The chemical problem at this site was to cover an oily surface while accommodating the charges around it. The target, a GRAM domain-containing protein, presented hydrophobic side chains on its strands and a neighbouring helix, bordered by acidic and basic residues and a lysine- and arginine-rich amino terminus.

The target sequence was: MKRLPKKDVEQFWKKKEEDIGEKIEGRNMAEFIGGYQNFSGPILGILFYTESAFYFQTFPRQKALFSFMRAEQPEREENRLNFRILWSDVEKIDIPPRKYPFLALLSPPDYRIFIDYQSNRQKMTLALTMHCQEDRSRLIDFYKDRKIKKEW

The starting design, a three-helix minibinder of 68 residues, was: MTEREKELRRQVMRVISRARKRGEINEEQAEQVFFLFMGVGELDFSDPNLTTKDVVEEVEEAVEEYRQ

Predicted complex (target, then binder):
């Protein structure tokens, strides 16, 4: 299997920053479960966020050069999903608590994250899966830091 | 996309996440492996002959090549 050069990943993100006009402050793999328009998961992709918003993007199934992965409209991708949610529209980010610690040892860890947000004056709840606690913590910490600054 | 294709794609994330949790690869390396399979598309997940075992093996090989 051919190793993807580090430079190609860096170029992808540099171009993404140019396209959206903001620095990407964090990013990680995520699985979309539900809560955006009429889309239904599970849909695997990457979550990234800026000062103004967070984004979710799927990758098209392609065998061509890496650069077309940034295209908004890979033709005829059945489960393509790309969206942005402004931080100003986010009301709450939550992870499920462990209610009974000894019972949690008998079940898989809960990787779910829930994001309550406003869309067209309607309350929506986005559900994602993130398999690394560090990724969830970083996102939650970033949101909390932004919310505190915004409230000043 | 079929449920089978979705499950095969989920195996990619599962293998990468496990390797990262074990400290076998770091965050940057995990992203590189993820882009290799999901962005560049080195596996055809619509191939009816591609099995879960095949996907796990291919991703584990890539993890080993990226490992430092």
């Amino acid at each position: 299997m051919k190793r993807l050069p580090k430079k190609d990943v860096e170029q992808f993100w540099k171009k993404k920053e140019e396209d959206i006009g903001e620095k990407i402050e964090g990013r990680n793999m995520a699985e979309f479960i539900g809560g955006y328009q009429n889309f239904s998961g599970p849909i695997l992709g990457i979550l990234f966020y800026t000062e103004s918003a967070f984004y979710f993007q799927t990758f098209p199934r392609q065998k061509a050069l890496f650069s077309f992965m940034r295209a908004e409209q890979p033709e005829r991708e059945e489960n393509r999903l790309n969206f942005r949610i402004l931080w100003s529209d986010v009301e709450k980010i939550d992870i499920p608590p462990r209610k009974y610690p000894f019972l949690a040892l008998l079940s898989p860890p809960d990787y779910r994250i829930f994001i309550d947000y406003q869309s067209n004056r309607q309350k929506m709840t986005l559900a994602l899966t993130m398999h690394c606690q560090e990724d969830r913590s970083r996102l939650i910490d970033f949101y909390k830091d932004r919310k505190i600054k915004k409230e000043w | 996309m079929t449920e089978r294709e979705k499950e095969l794609r989920r195996q990619v994330m599962r293998v990468i996440s496990r390797a990262r949790k074990r400290g076998e690869i770091n965050e940057e390396q995990a992203e590189q492996v993820f882009f290799l399979f999901m962005g560049v598309g080195e596996l055809d997940f619509s191939d009816p002959n591609l099995t879960t075992k095949d996907v796990v093996e291919e991703v584990e090989e890539a993890v080993e090549e990226y490992r430092q």

Every structure and binding outcome described here was predicted by computer, and none was measured. Below, residues belong to the binder unless marked as the target's. The starting design served as the first lead, and each mutant was built on the current lead and compared with it.

The first mutant, E5R+F37Y+E58A, changed one residue in each helix, none in steady contact with the target. Honestly, the prediction looked like a large step backward. R5 only grazed target E78, the other new residues made no lasting contact, and F34 lost its packing on target G45. These small changes did not explain so large a drop.

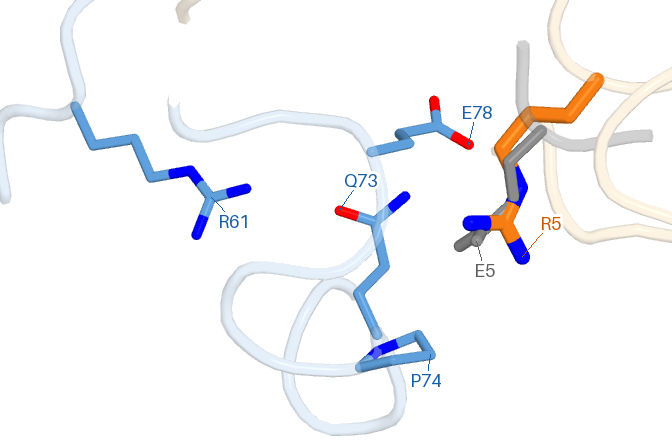
E5R near target R61 and E78, with the old side chain gray, the new one orange and target residues blue. In every panel, a dashed line is a polar contact in that particular model; the text follows the consensus of the predictions, so the two can differ.

R10N replaced a helix 1 arginine that packed on target E31 and P42 and formed a salt bridge with that glutamate. On this prediction, binding would be about the same. N10 hydrogen-bonded to target E31, suggesting that a neutral polar partner could stand in for the charge.

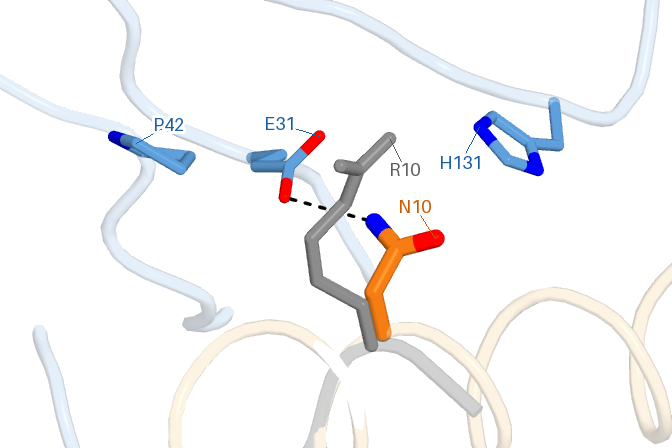
R10N beside target E31 and P42.

F35V+F37Y+Y66W altered F35, which lay in helix 2 against target L4, V9, F12, W13, I46 and F59, along with the non-contacting F37. It also replaced Y66 in helix 3, which packed on target R3 and L4 and hydrogen-bonded to the latter's backbone. The computed verdict was a large loss. The binder could not be placed reliably. Valine may have been too short for the hydrophobic patch, although F37Y had now appeared in two poor mutants.

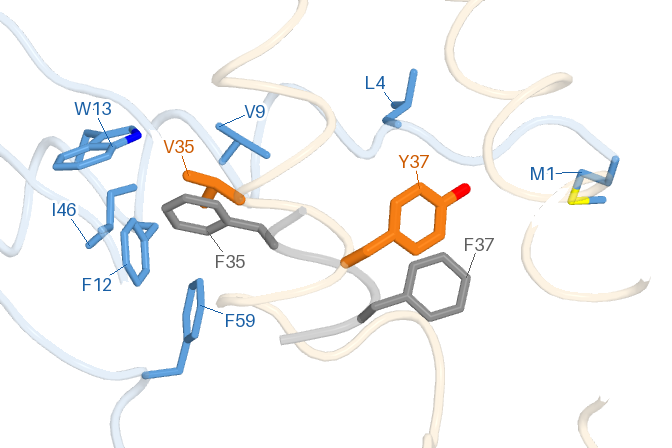
F35V and F37Y, with target V9, F12, W13 and F59.

K21N changed a helix 1 lysine with no steady target contact. Versus the current lead, it was predicted to bind better, and it became the new lead. N21 hydrogen-bonded to the backbone of target H131 and Q133, while L36, E42 and E65 gained contacts near the target's amino terminus and a few others faded. The short amide probably suited the exposed loop backbone better than a long, flexible lysine.

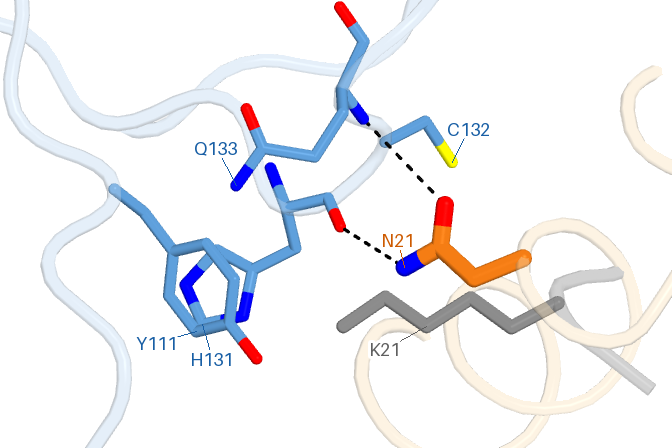
K21N beside target H131, C132 and Q133.

R10H+R14L+F35L replaced the arginine paired with target E31, a non-contacting arginine in helix 1, and the phenylalanine on the hydrophobic patch. This mutant looked like an improvement in the model, and all three substitutions were carried forward. H10 packed on and hydrogen-bonded to target E31, L14 brushed target H131, and L35 packed on target V9 and F59. Elsewhere, R9 and Q32 gained hydrogen bonds to the target backbone. Position 35 apparently did not need an aromatic ring, but no single substitution could take the credit.

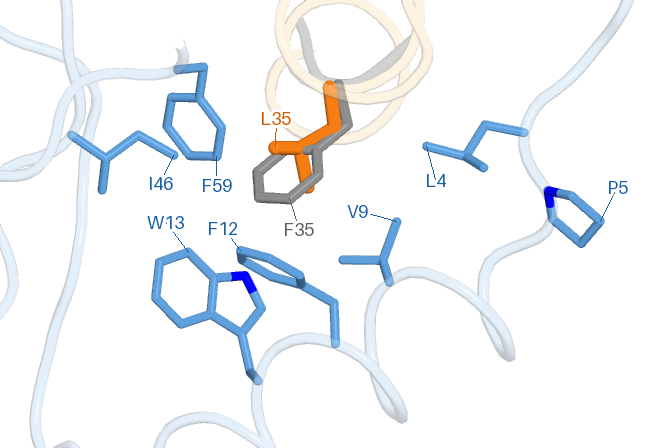
F35L among target V9, F12, W13 and F59.

N21D+E31D+E58A changed N21, bonded to the backbone of target H131, and E58, which grazed target M1. It also shortened E31 in helix 2, which packed on target V9, W13 and R27, with a hydrogen bond to the tryptophan and a salt bridge to the arginine. Binding was predicted to be weaker. D31 kept those polar bonds but packed less, A58 changed little, and D21 lost the backbone bond. Aspartate lacks asparagine's hydrogen-bond donor, which may have contributed.

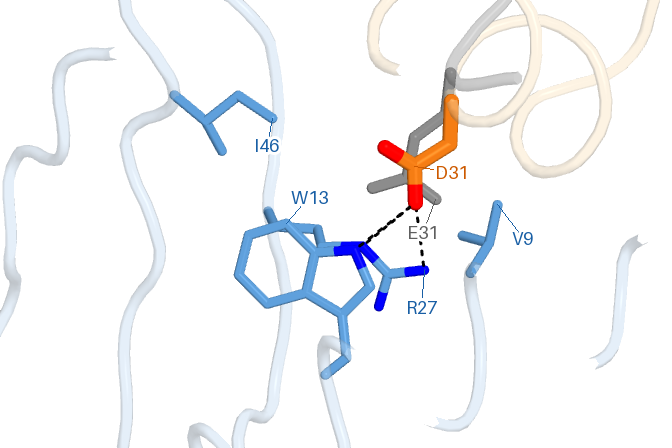
E31D beside target V9, W13 and R27.

R9A+R20Q+N21Q removed the backbone bonds from R9 to target F59 and from N21 to target H131. It also replaced R20 in helix 1, which packed on target C132 and formed salt bridges with target E134 and D135. The modelled verdict was a heavy loss. A9 packed on target L44, but Q20 merely brushed target C132 and Q21 made no steady contact. The missing charge and the longer amide were both plausible causes.

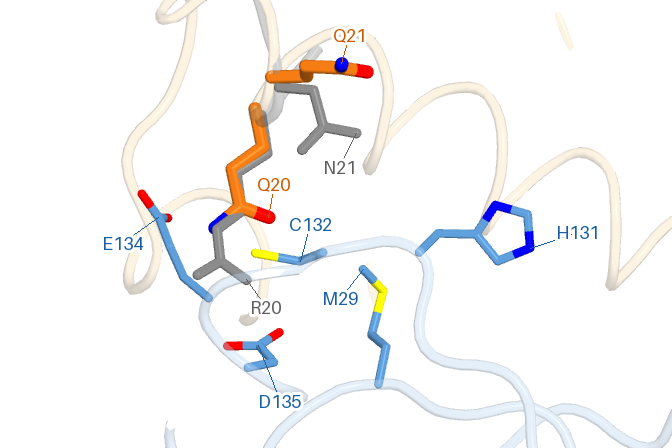
R20Q and N21Q near target H131, C132, E134 and D135.

S17F+F34W+S46N changed S17, lightly touching target M29, H131 and C132, and the non-contacting loop residue S46. F34, in helix 2, had packed on target M29, L44, G45, I46 and F59. Against the current lead, predicted binding was far worse. F17 packed on the residues serine had grazed and N46 stayed unengaged, but W34 lost target L44 and G45, and I16 lost target M29. The larger rings may have crowded a closely fitted surface.

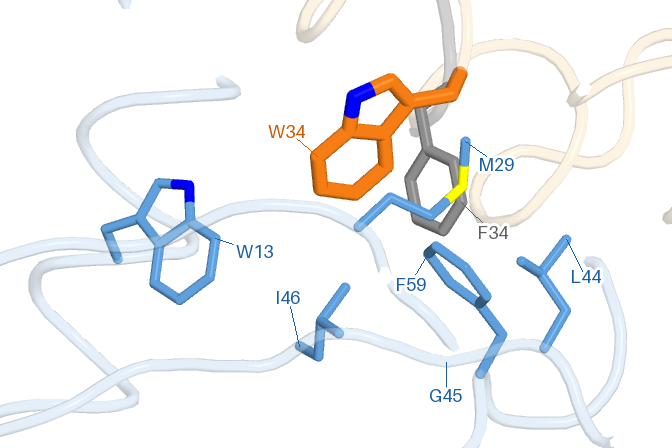
F34W among target M29, L44, I46 and F59.

M1S+R20E+E42A reversed the charge facing target E134 and D135, and replaced M1 and E42, which packed on target N79 and K2 respectively. In the prediction, this looked like a step backward. S1 and A42 lost contact, while E20 still packed on target C132 but sat close to target D135. Repulsion in place of attraction probably contributed.

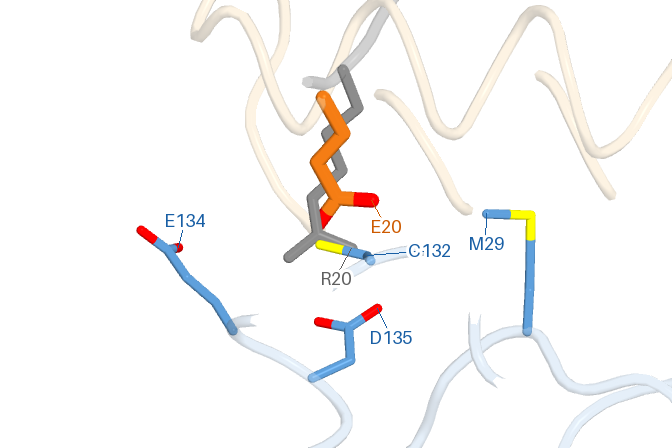
R20E near target C132, E134 and D135.

E58Y replaced the helix 3 glutamate that grazed target M1. On this prediction, binding would be essentially unchanged. Y58 made equally little contact, suggesting that the position was too peripheral to use a larger side chain.

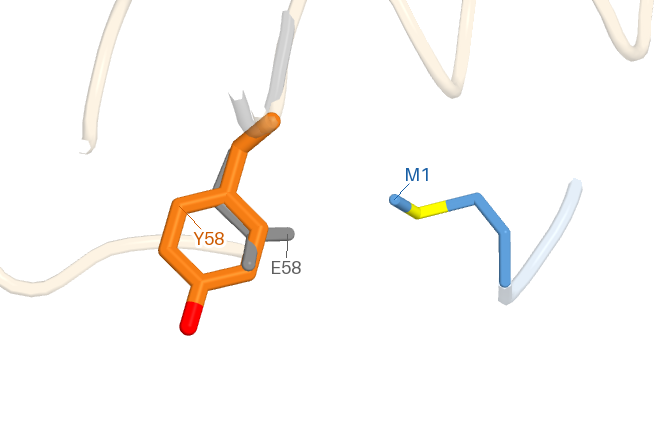
E58Y near target M1.

R9Q+Q32R+F37I changed R9 and Q32, hydrogen-bonded to the backbone of target F59 and L4 respectively, and the non-contacting F37. The computed verdict was a gain, making this the current lead. Q9 packed on target L44, R32 kept its backbone bond and added packing on target K6, and I37 stayed clear of the target. Elsewhere, E5 formed a salt bridge with target R61, K6 packed on target I43, and L35 reached target F12. The benefit may have come from better seating of helices 1 and 2, though the substitutions were not tested separately.

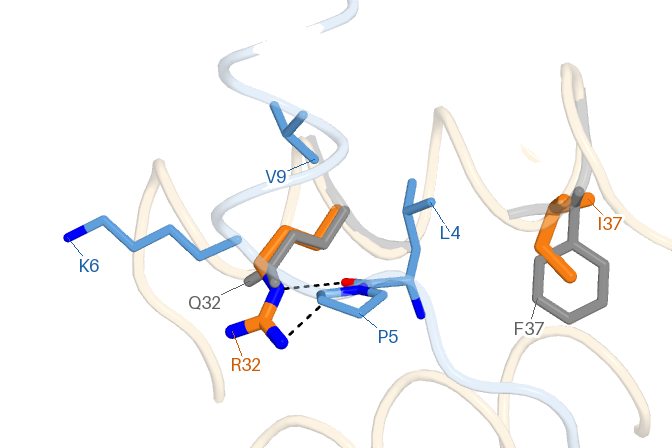
Q32R and F37I, with target L4, P5, K6 and V9.

M13A+E28A+E42H trimmed M13, which packed from helix 1 on target M29, E31, L44 and H131, and E28, which formed a salt bridge from helix 2 to target K6. E42 had only brushed target Q62. Versus the current lead, the mutant was expected to bind about equally well. A28 and H42 made no steady contact, but A13 kept its neighbours except target H131, on which S17 now packed. Neither the long methionine nor that salt bridge seemed essential.

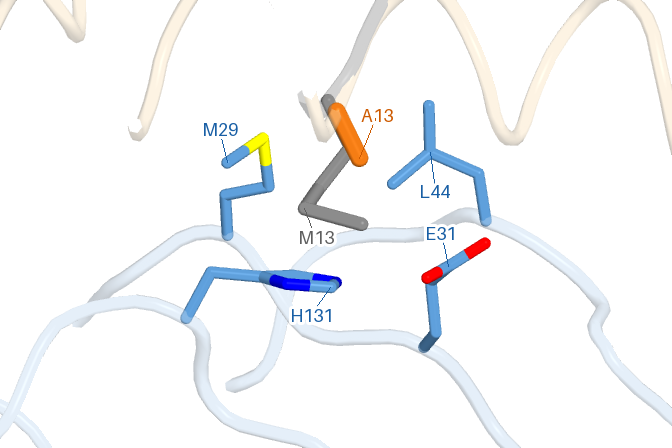
M13A among target M29, E31, L44 and H131.

R20V replaced just the arginine that packed on target C132 and paired with target D135. Honestly, the modelled result looked like a major step backward. V20 made no steady contact, the binder shifted, and K6, N21 and E28 lost interactions. As a single substitution, this was the clearest evidence that R20 anchored the interface, probably through both reach and charge.

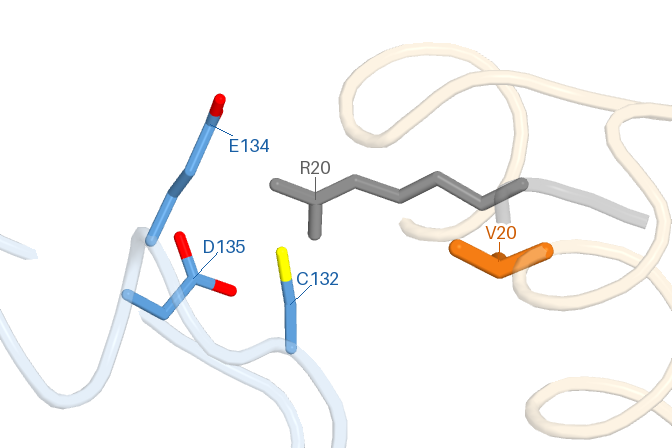
R20V near target C132, E134 and D135.

V12A+E28K+V40S changed V12, packed from helix 1 on target L44, E28, paired with target K6, and V40, which grazed target K2 and L4. The prediction was for weaker binding. A12 and K28 lost contact, and S40 only brushed target Q62. Since removing the E28 salt bridge had been tolerated, lost hydrophobic packing or a positive charge near target K6 seemed likelier causes.

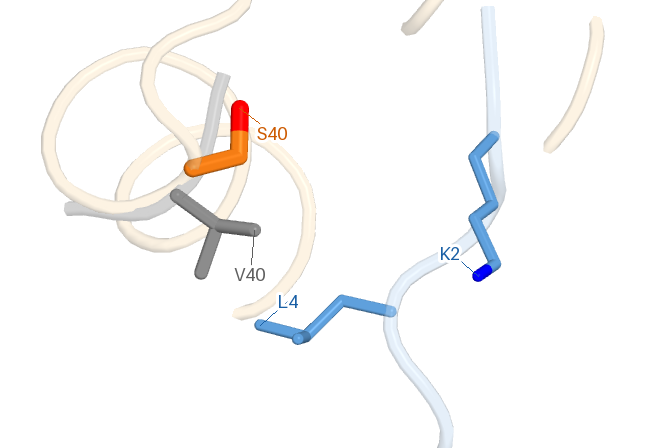
V40S near target K2 and L4.

M1L+Q9Y+R20L replaced M1, which grazed target I43, Q9, which packed on target L44, and the arginine paired with target D135. The predicted verdict was a large loss. The binder sat in a different pose, with L1 unengaged, Y9 against target E31 and H131, and L20 on target W13, M29 and I46. Losing the arginine anchor may have freed leucine to settle on the hydrophobic patch.

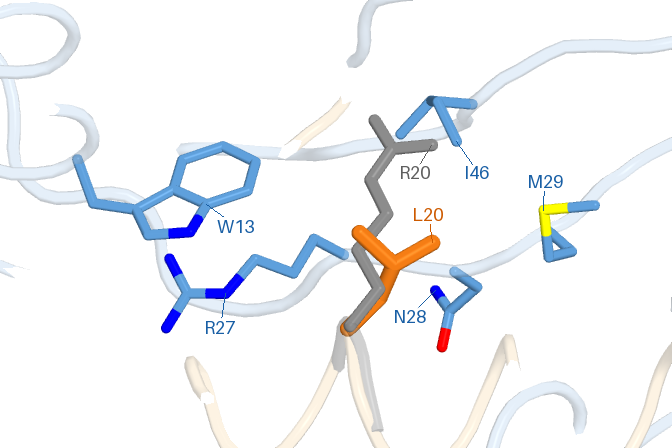
R20L, with the old binder laid onto the new pose, near target W13, R27, M29 and I46.

G41F+E65L+Y66F changed a loop glycine that brushed target Q62 and two helix 3 residues. E65 packed on target M1 and held target R3 by a salt bridge and a backbone bond, while Y66 packed on target R3 and bonded to the backbone of target L4. Versus the current lead, computed binding was worse. F41 made no steady contact, L65 packed on target K2, and F66 only grazed target L4. Lost polar bonds or a less flexible loop could have been responsible.

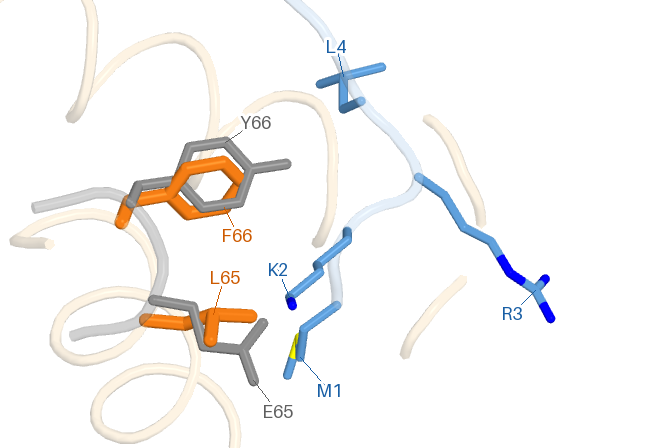
E65L and Y66F beside target M1, K2, R3 and L4.

Y66L changed only the tyrosine lying against target R3 and L4. In the model, it looked like a wash. L66 made no steady contact, so the tyrosine's bond seemed dispensable, which pointed to G41F or E65L as the earlier problem.

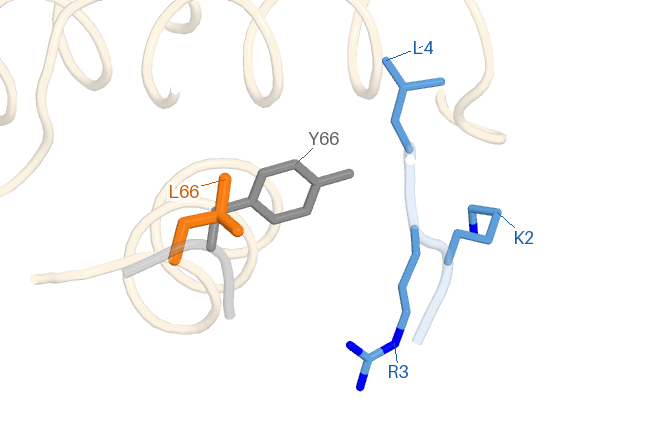
Y66L near target K2, R3 and L4.

E27R reversed a helix 2 charge that paired with target R138 but lay close to target D135. On this prediction, binding would be about the same. R27 packed on target R138 despite their like charges. With both signs nearby, either side chain probably met a mixture of attraction and repulsion.

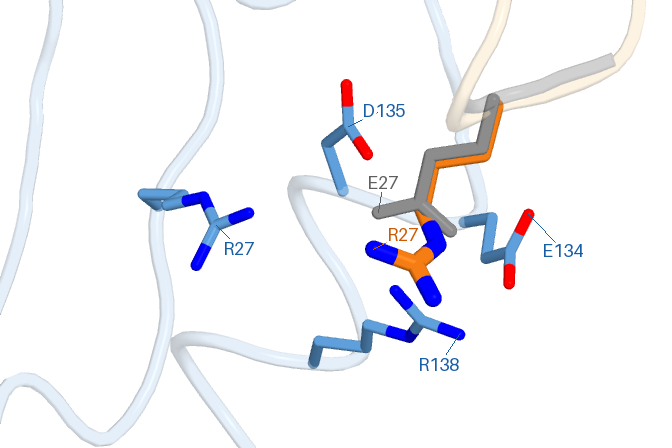
E27R near target D135 and R138.

I37V+E61K+A62I changed the non-contacting I37 and two helix 3 residues, E61 packing on target M1 and A62 grazing it. The computed verdict was neutral. V37 brushed target K63, while K61 and I62 made no steady contact. Packing on the target's first residue apparently contributed little.

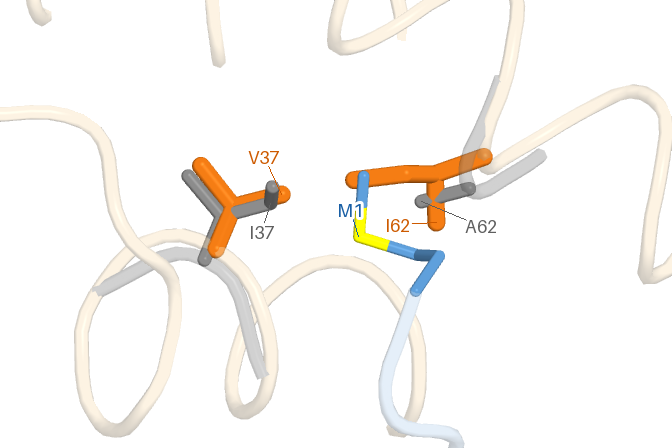
I37V and A62I, with target M1.

The best design overall was therefore the lead carrying R9Q+R10H+R14L+K21N+Q32R+F35L+F37I. It was predicted to bind far better than the start, and its interface was modelled with confidence.

Its sequence was: MTEREKELQHQVMLVISRARNRGEINEEQAERVFLLIMGVGELDFSDPNLTTKDVVEEVEEAVEEYRQ

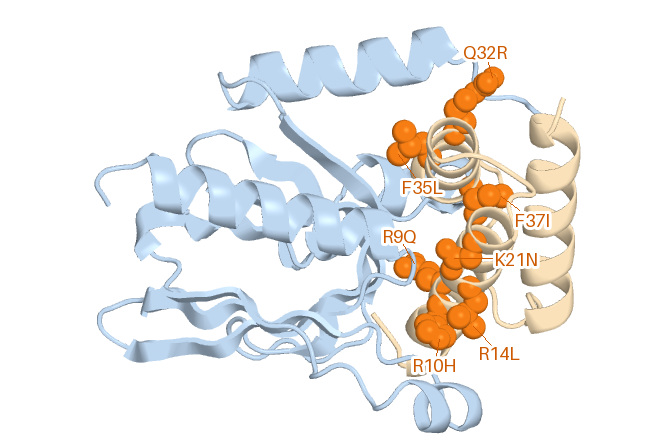
The final complex, with the target pale blue, the binder pale orange and side chains that differ from the start as orange spheres.

For this target, the predictions favored a hydrophobic centre held by well-placed polar side chains. The centre comprised F34, L35 and M38, supported by V12 and I16, covering target V9, F12, M29, L44 and F59. At the edge, the clearest preferences were arginine at 20, reaching target C132 and D135, and asparagine at 21, bonding to the backbone of target H131. The favored design also kept glutamate at 31 for target W13 and R27, a hydrogen-bonding residue at 10 for target E31, and glutamate at 65 for target R3. Positions 13, 27, 58, 61, 62 and 66 tolerated the changes made in neutral mutants.

Above all, the predictions argued against replacing R20. Less firmly, because these substitutions came in groups, they disfavored aspartate or glutamine at 21, bulky rings at 17 and 34 together, shrinking 12 to alanine or 35 to valine, lysine at 28 and tyrosine at 37.